A minibinder for the flagellar protein FlgN

The target is the flagellar biosynthesis protein FlgN from Hydrogenovibrio.

Target sequence: MMLKAVDLDKLSLQLSQLLDSLNAFETILDKEAETLKSSDITPLTDIVDQKRTASESIAVQYDSLIESLSDTPISLKEFMLLDDFANLPKSAQKQFEELTQQIINCNEKNTANGLSVQALNTLNETLIQIFKGQDLQNKTYTASGSASTPPTPTNPLGKA

Starting binder: MSDLTEEELKELRRKLKKAYAESRFISEFFQGMLDDPSGRAGISLNEFYRLVDAEVERFEEEA

Modelled complex:
Amino acid sequence: MMLKAVDLDKLSLQLSQLLDSLNAFETILDKEAETLKSSDITPLTDIVDQKRTASESIAVQYDSLIESLSDTPISLKEFMLLDDFANLPKSAQKQFEELTQQIINCNEKNTANGLSVQALNTLNETLIQIFKGQDLQNKTYTASGSASTPPTPTNPLGKA
Amino acid sequence: MSDLTEEELKELRRKLKKAYAESRFISEFFQGMLDDPSGRAGISLNEFYRLVDAEVERFEEEA
Repeated sequence: MMLKAVDLDKLSLQLSQLLDSLNAFETILDKEAETLKSSDITPLTDIVDQKRTASESIAVQYDSLIESLSDTPISLKEFMLLDDFANLPKSAQKQFEELTQQIINCNEKNTANGLSVQALNTLNETLIQIFKGQDLQNKTYTASGSASTPPTPTNPLGKA
Repeated sequence: MSDLTEEELKELRRKLKKAYAESRFISEFFQGMLDDPSGRAGISLNEFYRLVDAEVERFEEEA
């Protein structure tokens, strides 16, 4: 038997709190995505700190949830295939389904944001190298009509 | 557009590396919740934080 004796009121509260935390995390991810597309990523440091705090809280809540359900480690997908899951009230089953879907959604958004950060970092490294190259060259490059040709973005991180 | 100085670009590089490291560890944590029966989502608060900081430190040494 993998399922501990379940206090349904406690379970419902745990699931509701964890889903609320994931919904708040999704909002942070959306703000991160907006910041990464903007011309000013000054807010990124605060957003990354918010992500850390939120993810740490989600981890603690998730561990407490799994510990209340099972004596052995089990994934959400494995738990939801058990007869013990099918015997839960339909409202609890729905809460688990919503939780799983929100974890998937947050993971997809977080991964997409990570790719945007990588692309922005690649662009940023290119700009650093252009500054170093311009620092070594005299001003003739600029005077030769380069004013109508701004520094060329070499990567597609939201720039033309 | 980017009108940042070289110094500002270098500071931005540090922020972007930290953001990427945290994104990676968060994705592993979420994936563990979904389908890792070993309890990777159960990484302790301190262990998770330590892994992120170690990744940032390792990047600084490589630069």

None of these binders has been made or assayed; all structures and effects on binding are computed predictions.

The first step changes the starting binder, our initial reference, by Glu6Leu and Tyr20Ser. Predicted affinity is about the same. Leu6 keeps the glutamate's contact with the target's Phe131 and adds Ile128, nonpolar neighbours that suit a leucine. The small Ser20, however, gives up the tyrosine's packing against target Gly114 and Gln118. A gain and a loss may cancel here, and neither change is kept.

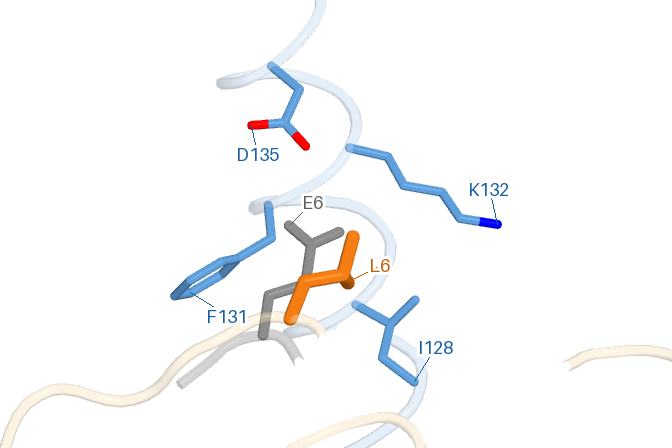
Glu6Leu is shown near target Ile128, Phe131 and Lys132, with the old side chain gray, the new one orange and target residues blue. The close-ups each come from a single predicted structure, whose polar contacts are dashed; the description keeps to bonds found in a majority of the models.

The next step combines Glu22Gly, Ile26Ser and Leu45Met. The binder is predicted to bind far more weakly, and the changed residues can no longer be placed reliably on the target. In the reference, which stands, Glu22 forms a salt bridge with target Arg52, Ile26 lies against Phe25, Lys51, Ser55 and Asn110, and Leu45 meets Glu56 and Val60. Serine offers little nonpolar surface and glycine tends to loosen a helix, but the loss cannot be assigned to one change.

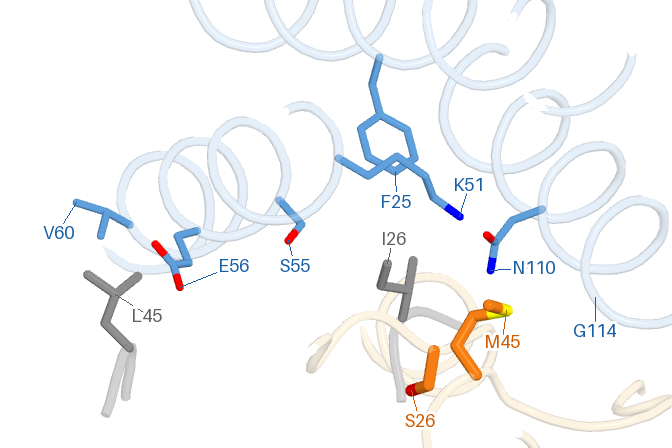
Ile26Ser and Leu45Met are shown with target Phe25, Lys51, Ser55, Glu56, Val60 and Asn110.

Leu16Phe, Lys17His and Tyr49Ser together are predicted to be harmless. Phe16 retains the leucine's partners on the target, Val117, Leu120, Asn121 and Asn124, and also reaches Ile41 and Leu44. His17 makes a hydrogen bond to target Asn121, while Ser49 trades packing on Arg52 for a hydrogen bond to Glu56. The new contacts bring no net predicted benefit, and the starting binder remains the reference.

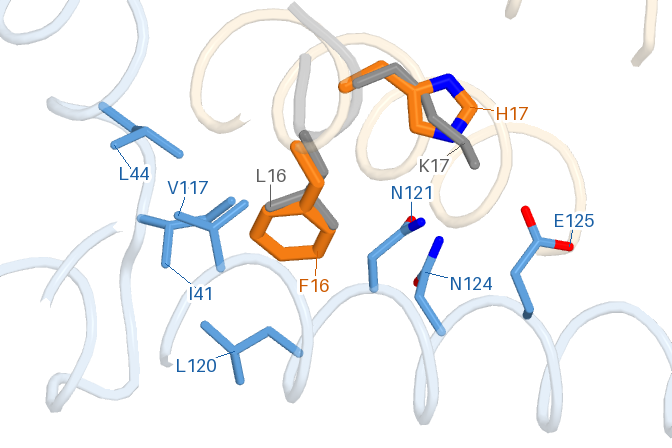
Leu16Phe and Lys17His are shown with target Ile41, Leu44, Val117, Leu120, Asn121 and Asn124.

With Met33Leu and Ile43Ala, predicted affinity is higher. Leu33, late in the binder's first helix, rests on target Tyr62 and Ile103 as methionine did, although a backbone hydrogen bond to Leu76 disappears. Position 43, in the second helix, has no lasting target contact in either form. Nearby, binder Leu34 picks up target Thr100 and binder Ala41 picks up Ala59. The less flexible leucine may seat this region better, but the two changes are not separated. Both enter the reference.

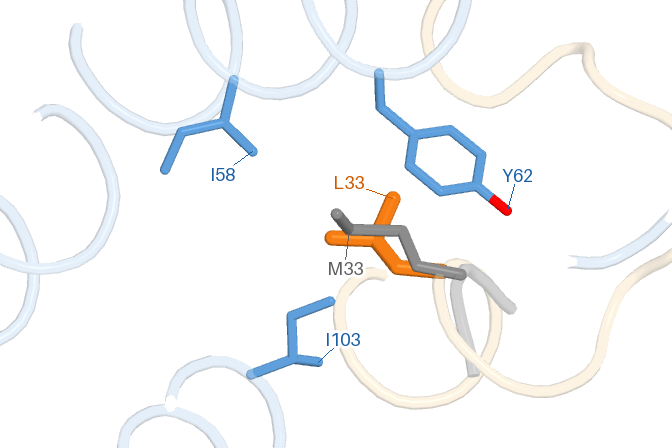
Met33Leu is shown with target Ile58, Tyr62 and Ile103.

Leu16Arg, Glu22Phe and Phe59His bring a large predicted loss. Arg16 no longer packs on target Val117 or Asn124, and binder residues 9, 12 and 13 also shed contacts. Phe22 spreads over target Val48, Lys51 and Arg52, where the glutamate packed only on Val48, and position 59 loses a marginal contact with Glu125. A charge placed beside the target's nonpolar Ile41 and Leu120 is a plausible cause, though unproven. The reference is unchanged.

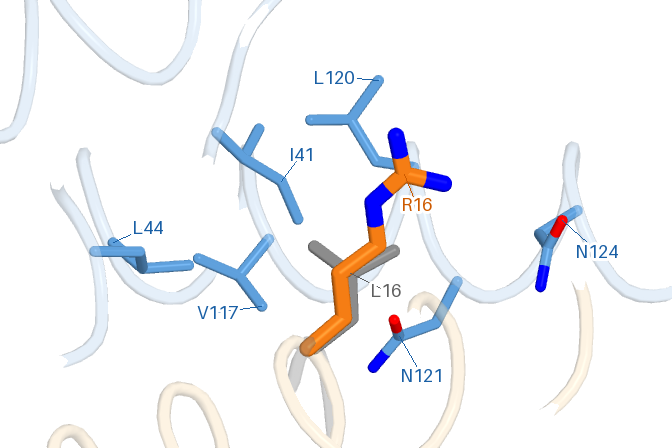
Leu16Arg is shown with target Ile41, Leu44, Val117, Leu120, Asn121 and Asn124.

The following step makes Ser2His, Glu22Trp and Leu33Asp. Predicted affinity is much lower. Asp33 stays on target Tyr62 and regains the backbone bond to Leu76, but loses Ile103, while binder Leu34 and Ala41 lose their contacts with Thr100 and Ala59. Trp22 lies on target Val48 and Arg52, and His2 forfeits only a faint contact with the target's tail. Stripping water from a carboxylate is costly, which casts suspicion on Asp33, although the bulky Trp22 may contribute. All three changes are dropped.

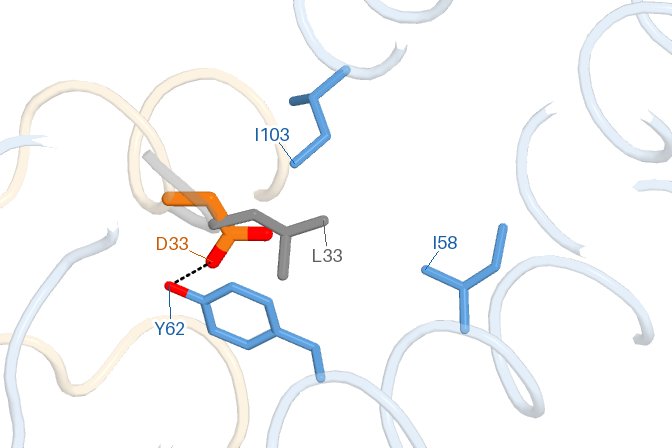
Leu33Asp is shown with target Ile58, Tyr62 and Ile103.

Leu34Asp and Pro37Ala, around the end of the first helix, are predicted to be very harmful. Leu34 packs on target Thr100 and Ile103 and makes a backbone hydrogen bond with Lys77; the aspartate keeps none of this. Ala37 loses the proline's light touch on the target's 73 to 78 segment. The binder shifts, and even its distant Arg13 and Tyr20 lose contacts. This suggests that Leu34 is a hydrophobic anchor, though the proline's stiffness may also matter. The reference stands.

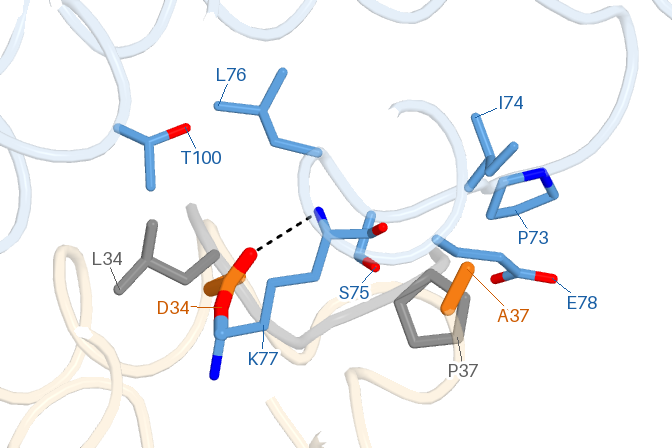
Leu34Asp and Pro37Ala are shown with target Pro73 through Glu78 and Thr100.

Gly42Lys, made alone in the binder's second helix, gives a predicted gain. The backbone hydrogen bond to target Asp63 persists, and the new side chain packs on Ala59 and Val60. No salt bridge appears, so the benefit probably comes from the lysine's hydrocarbon stem covering that small nonpolar patch, perhaps aided by its greater preference for a helix. Lys42 joins the reference.

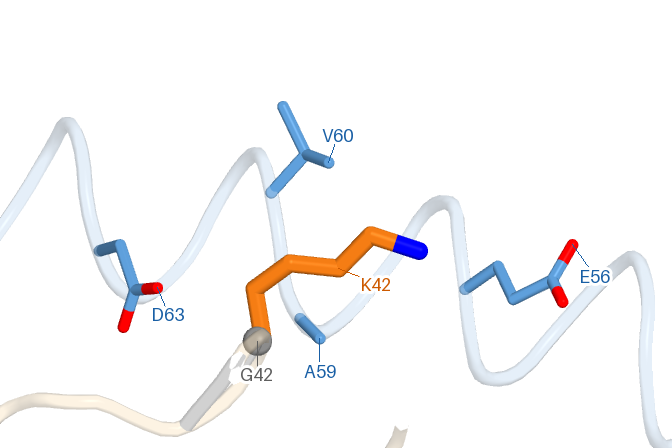
Gly42Lys is shown with target Glu56, Ala59, Val60 and Asp63.

Next come Glu6Leu, Glu22Gln and Tyr49Phe. This binder is predicted to bind more tightly. Leu6 extends the contact with target Phe131 to Ile128 and Lys132. Gln22 exchanges packing on target Val48 and Lys51 for a hydrogen bond to the Val48 backbone, using an amide donor that glutamate lacks. Phe49 lies on target Arg52 as the tyrosine did. This step alone cannot divide the credit, and all three changes are carried forward.

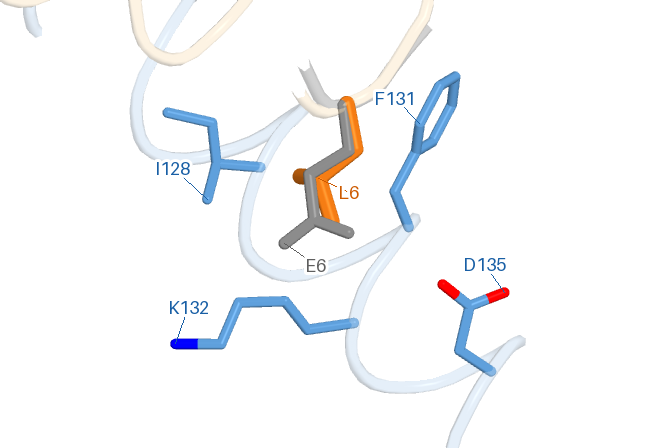
Glu6Leu is shown with target Ile128, Phe131, Lys132 and Asp135.

For Thr5Val, Leu16Phe and Leu33Tyr, predicted affinity is lower. Val5 settles on target Phe131, Phe16 swaps Ile41 for Leu44, and Tyr33 keeps Tyr62 and Ile103. Elsewhere, binder Phe29 loses target Ser55 and Ile58, Leu34 loses Thr100, and Asp3 comes near the like charge of target Asp135. Since Phe16 was tolerated in an earlier combination, crowding by the larger Tyr33 is a reasonable guess. None of these changes is retained.

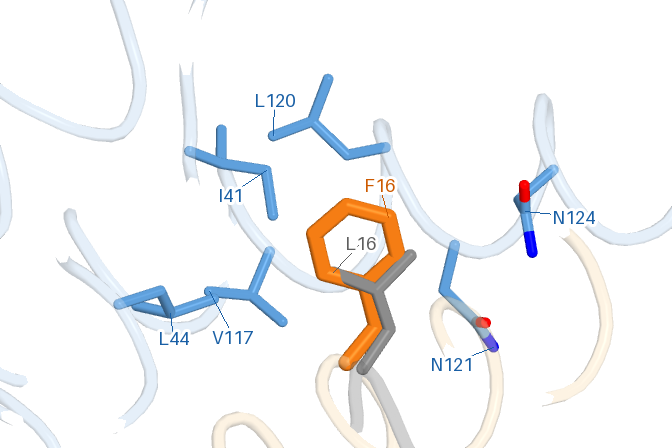
Leu16Phe is shown with target Ile41, Leu44, Val117, Leu120, Asn121 and Asn124.

Ser38Val, in the loop between the binder's helices, is predicted to be harmful. The serine only grazes target Pro73, whereas the valine packs on Ile66 and makes a backbone hydrogen bond with Ile74. Binder Asp35 also gains a salt bridge to target Lys77. These added contacts do not explain the loss; a branched side chain may suit the loop's shape poorly. Ser38 stays.

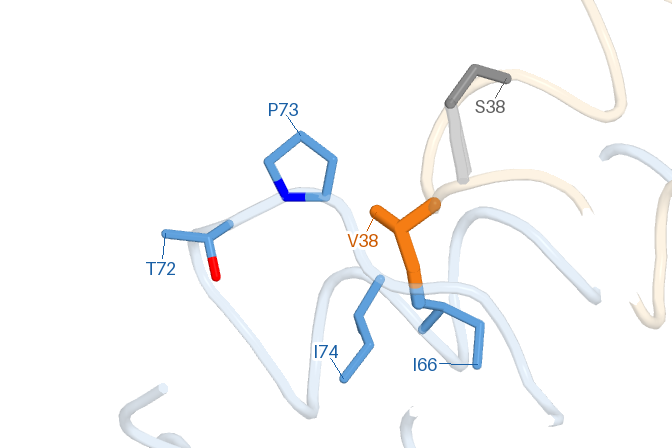
Ser38Val is shown with target Ile66, Thr72, Pro73 and Ile74, the old binder laid onto the new pose.

Phe49Tyr restores the original residue, and the binder is predicted to bind more weakly. The ring still rests on target Arg52, and the hydroxyl adds a hydrogen bond to Ser55. Yet binder Phe29 loses its contact with that same serine, and Lys42 loses target Ala59. The extra bond apparently does not repay the disturbed packing. This single reversal supports a share for Phe49 in the earlier predicted gain, and it remains in the reference.

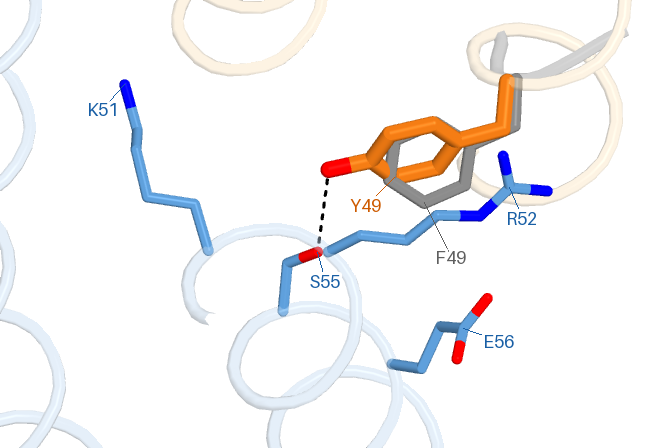
Phe49Tyr is shown with target Lys51, Arg52, Ser55 and Glu56.

Combining Phe25Tyr, Asp36Ser and Ser38Val in the binder produces a large predicted loss. Tyr25 reaches target Arg52, where the phenylalanine had no stable contact. Ser36 brushes target Ser75 as the aspartate did, and Val38 holds no contact. Meanwhile binder Ile26, Leu34 and Ala41 lose packing on target Lys51, Thr100 and Ala59, respectively. The predicted loss exceeds that for Val38 alone, pointing to the accompanying changes. The reference is kept.

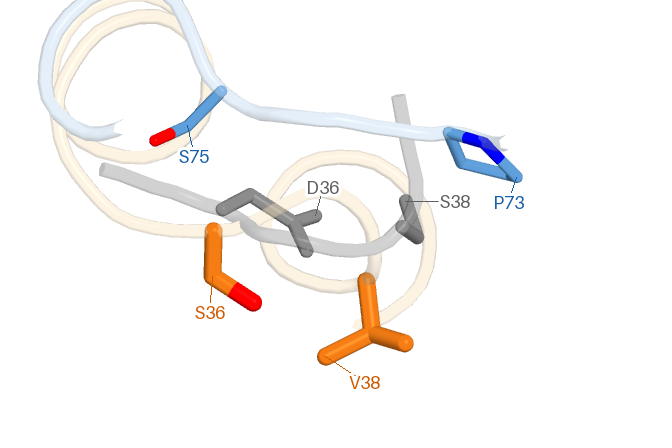
Asp36Ser and Ser38Val are shown with target Pro73 and Ser75.

Pairing Ser38Val with Ala63Asp lowers predicted affinity. Val38 here merely skims target Pro73, and the binder's terminal residue stays clear of the target in both forms. Binder Arg13 also comes near the like charge of target Lys132. The outcome resembles that of Val38 alone, so there is no sign that the terminal aspartate compensates. Neither change is adopted.

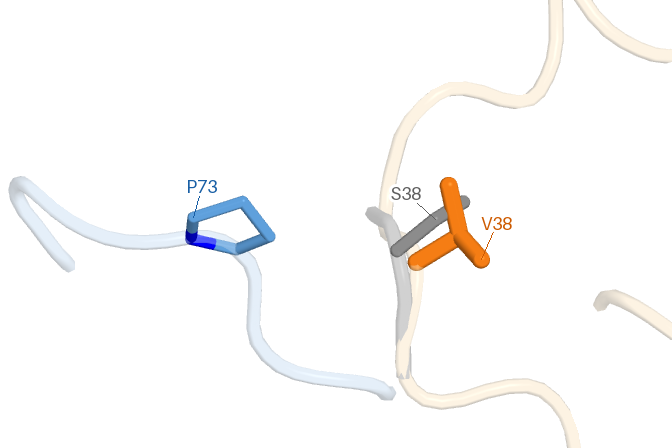
Ser38Val is shown beside target Pro73.

Leu12Ile, Arg13Trp and Tyr20Phe, all in the first helix, are together predicted to be harmful. Ile12 keeps target Ile41 and Asn124, and Phe20 keeps Gly114 and Gln118. Trp13 still packs on target Glu125 and Ile128, but replaces the salt bridge to Glu125 with a neutral hydrogen bond. Binder Leu16 also loses target Asn124. The missing charge pair is the most visible explanation, though it is not tested alone. The reference holds.

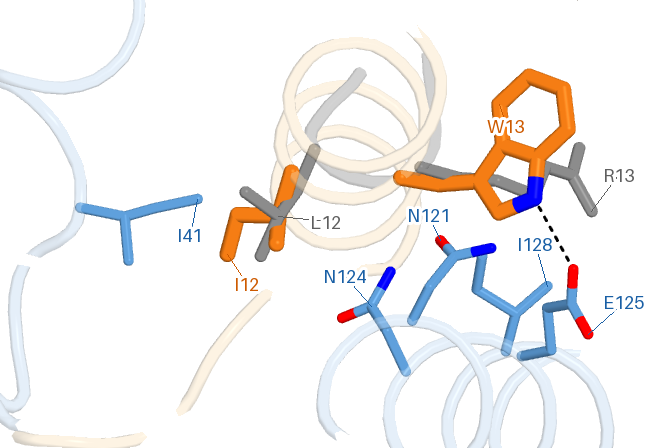
Arg13Trp and Leu12Ile are shown with target Ile41, Asn121, Asn124, Glu125 and Ile128.

Asp36Ser with Ser38Val gives a predicted loss. Both loop positions remain only in glancing contact with target Ser75 and Pro73, while binder Phe29 loses target Ser55. The pair is set aside. Its predicted cost is smaller than when Phe25Tyr accompanied it, which implicates the binder's Tyr25 in that larger loss despite its new contact with Arg52.

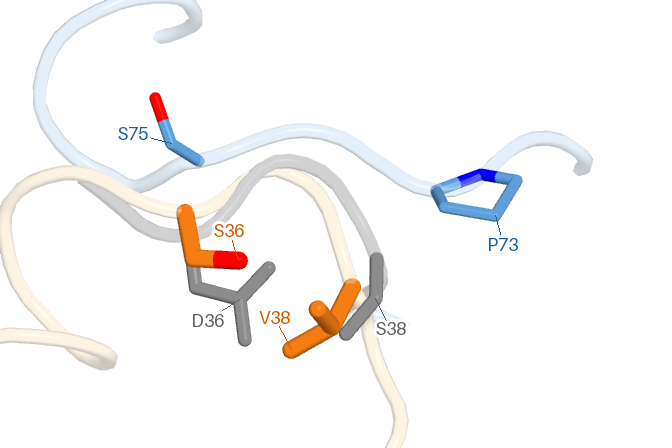
Asp36Ser and Ser38Val are shown beside target Pro73 and Ser75.

With Phe30Trp alone, predicted affinity is lower. Phe30 sits among target Phe25, Ile103, Cys106 and Asn107, and tryptophan keeps these while reaching Leu22 and Ile58. However, binder Ile26 loses target Phe25, and Ser27 loses its hydrogen bond to Asn107. The larger ring seems to win its contacts at its neighbours' expense, so Phe30 stays.

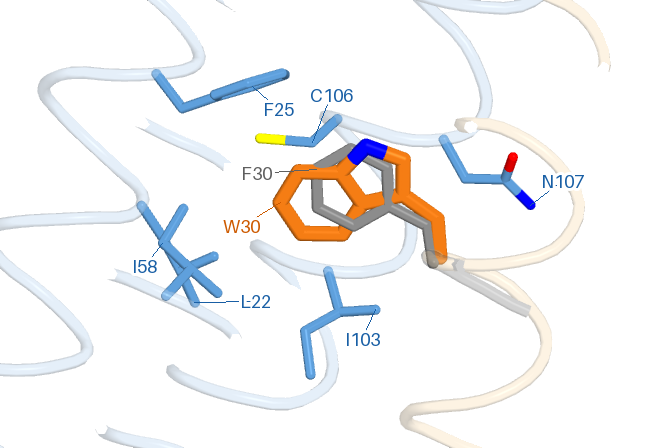
Phe30Trp is shown with target Leu22, Phe25, Ile58, Ile103, Cys106 and Asn107.

The best design is the reference carrying Glu6Leu, Glu22Gln, Met33Leu, Gly42Lys, Ile43Ala and Tyr49Phe. It is predicted to bind far more tightly than the starting binder, and its interface is modelled with confidence.

Final binder: MSDLTLEELKELRRKLKKAYAQSRFISEFFQGLLDDPSGRAKASLNEFFRLVDAEVERFEEEA

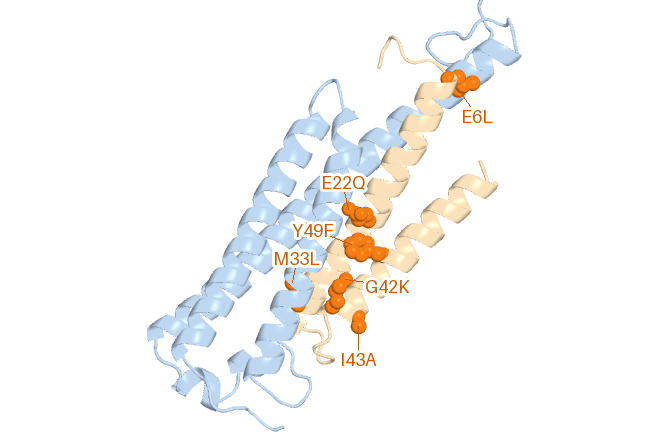
The final complex has the target in pale blue, the binder in pale orange and side chains that differ from the start as orange spheres.

For this target, the predictions favor a long first helix with a nonpolar face. Binder leucines 6, 9, 12 and 16 cover target Phe131, Ile128, Leu127, Leu120, Val117 and Ile41, and Tyr20 lies on Gly114 and Gln118. Further along, Ile26, Phe29, Phe30, Leu33 and Leu34 meet target Phe25, Ile58, Tyr62 and Ile103. Polar residues in the favored design have matching partners: binder Arg13 pairs with target Glu125, Gln22 with the Val48 backbone, Ser27 with Asn107, Asn110 and Thr111, and Asp53 with Arg52. In the second helix, single changes support lysine over glycine at 42, against target Ala59 and Val60, and phenylalanine over tyrosine at 49, against Arg52.

The predictions disfavor tryptophan at binder position 30, valine at 38 and, in the combination tried, tyrosine at 25. Charges at 16, 33 or 34, large rings at 22 or 33, a small polar residue at 26 and removal of the charge at 13 also look unfavorable, though each appears only alongside other changes. An added contact is not enough by itself: the favored side chains fit their part of the target while leaving their neighbours well packed.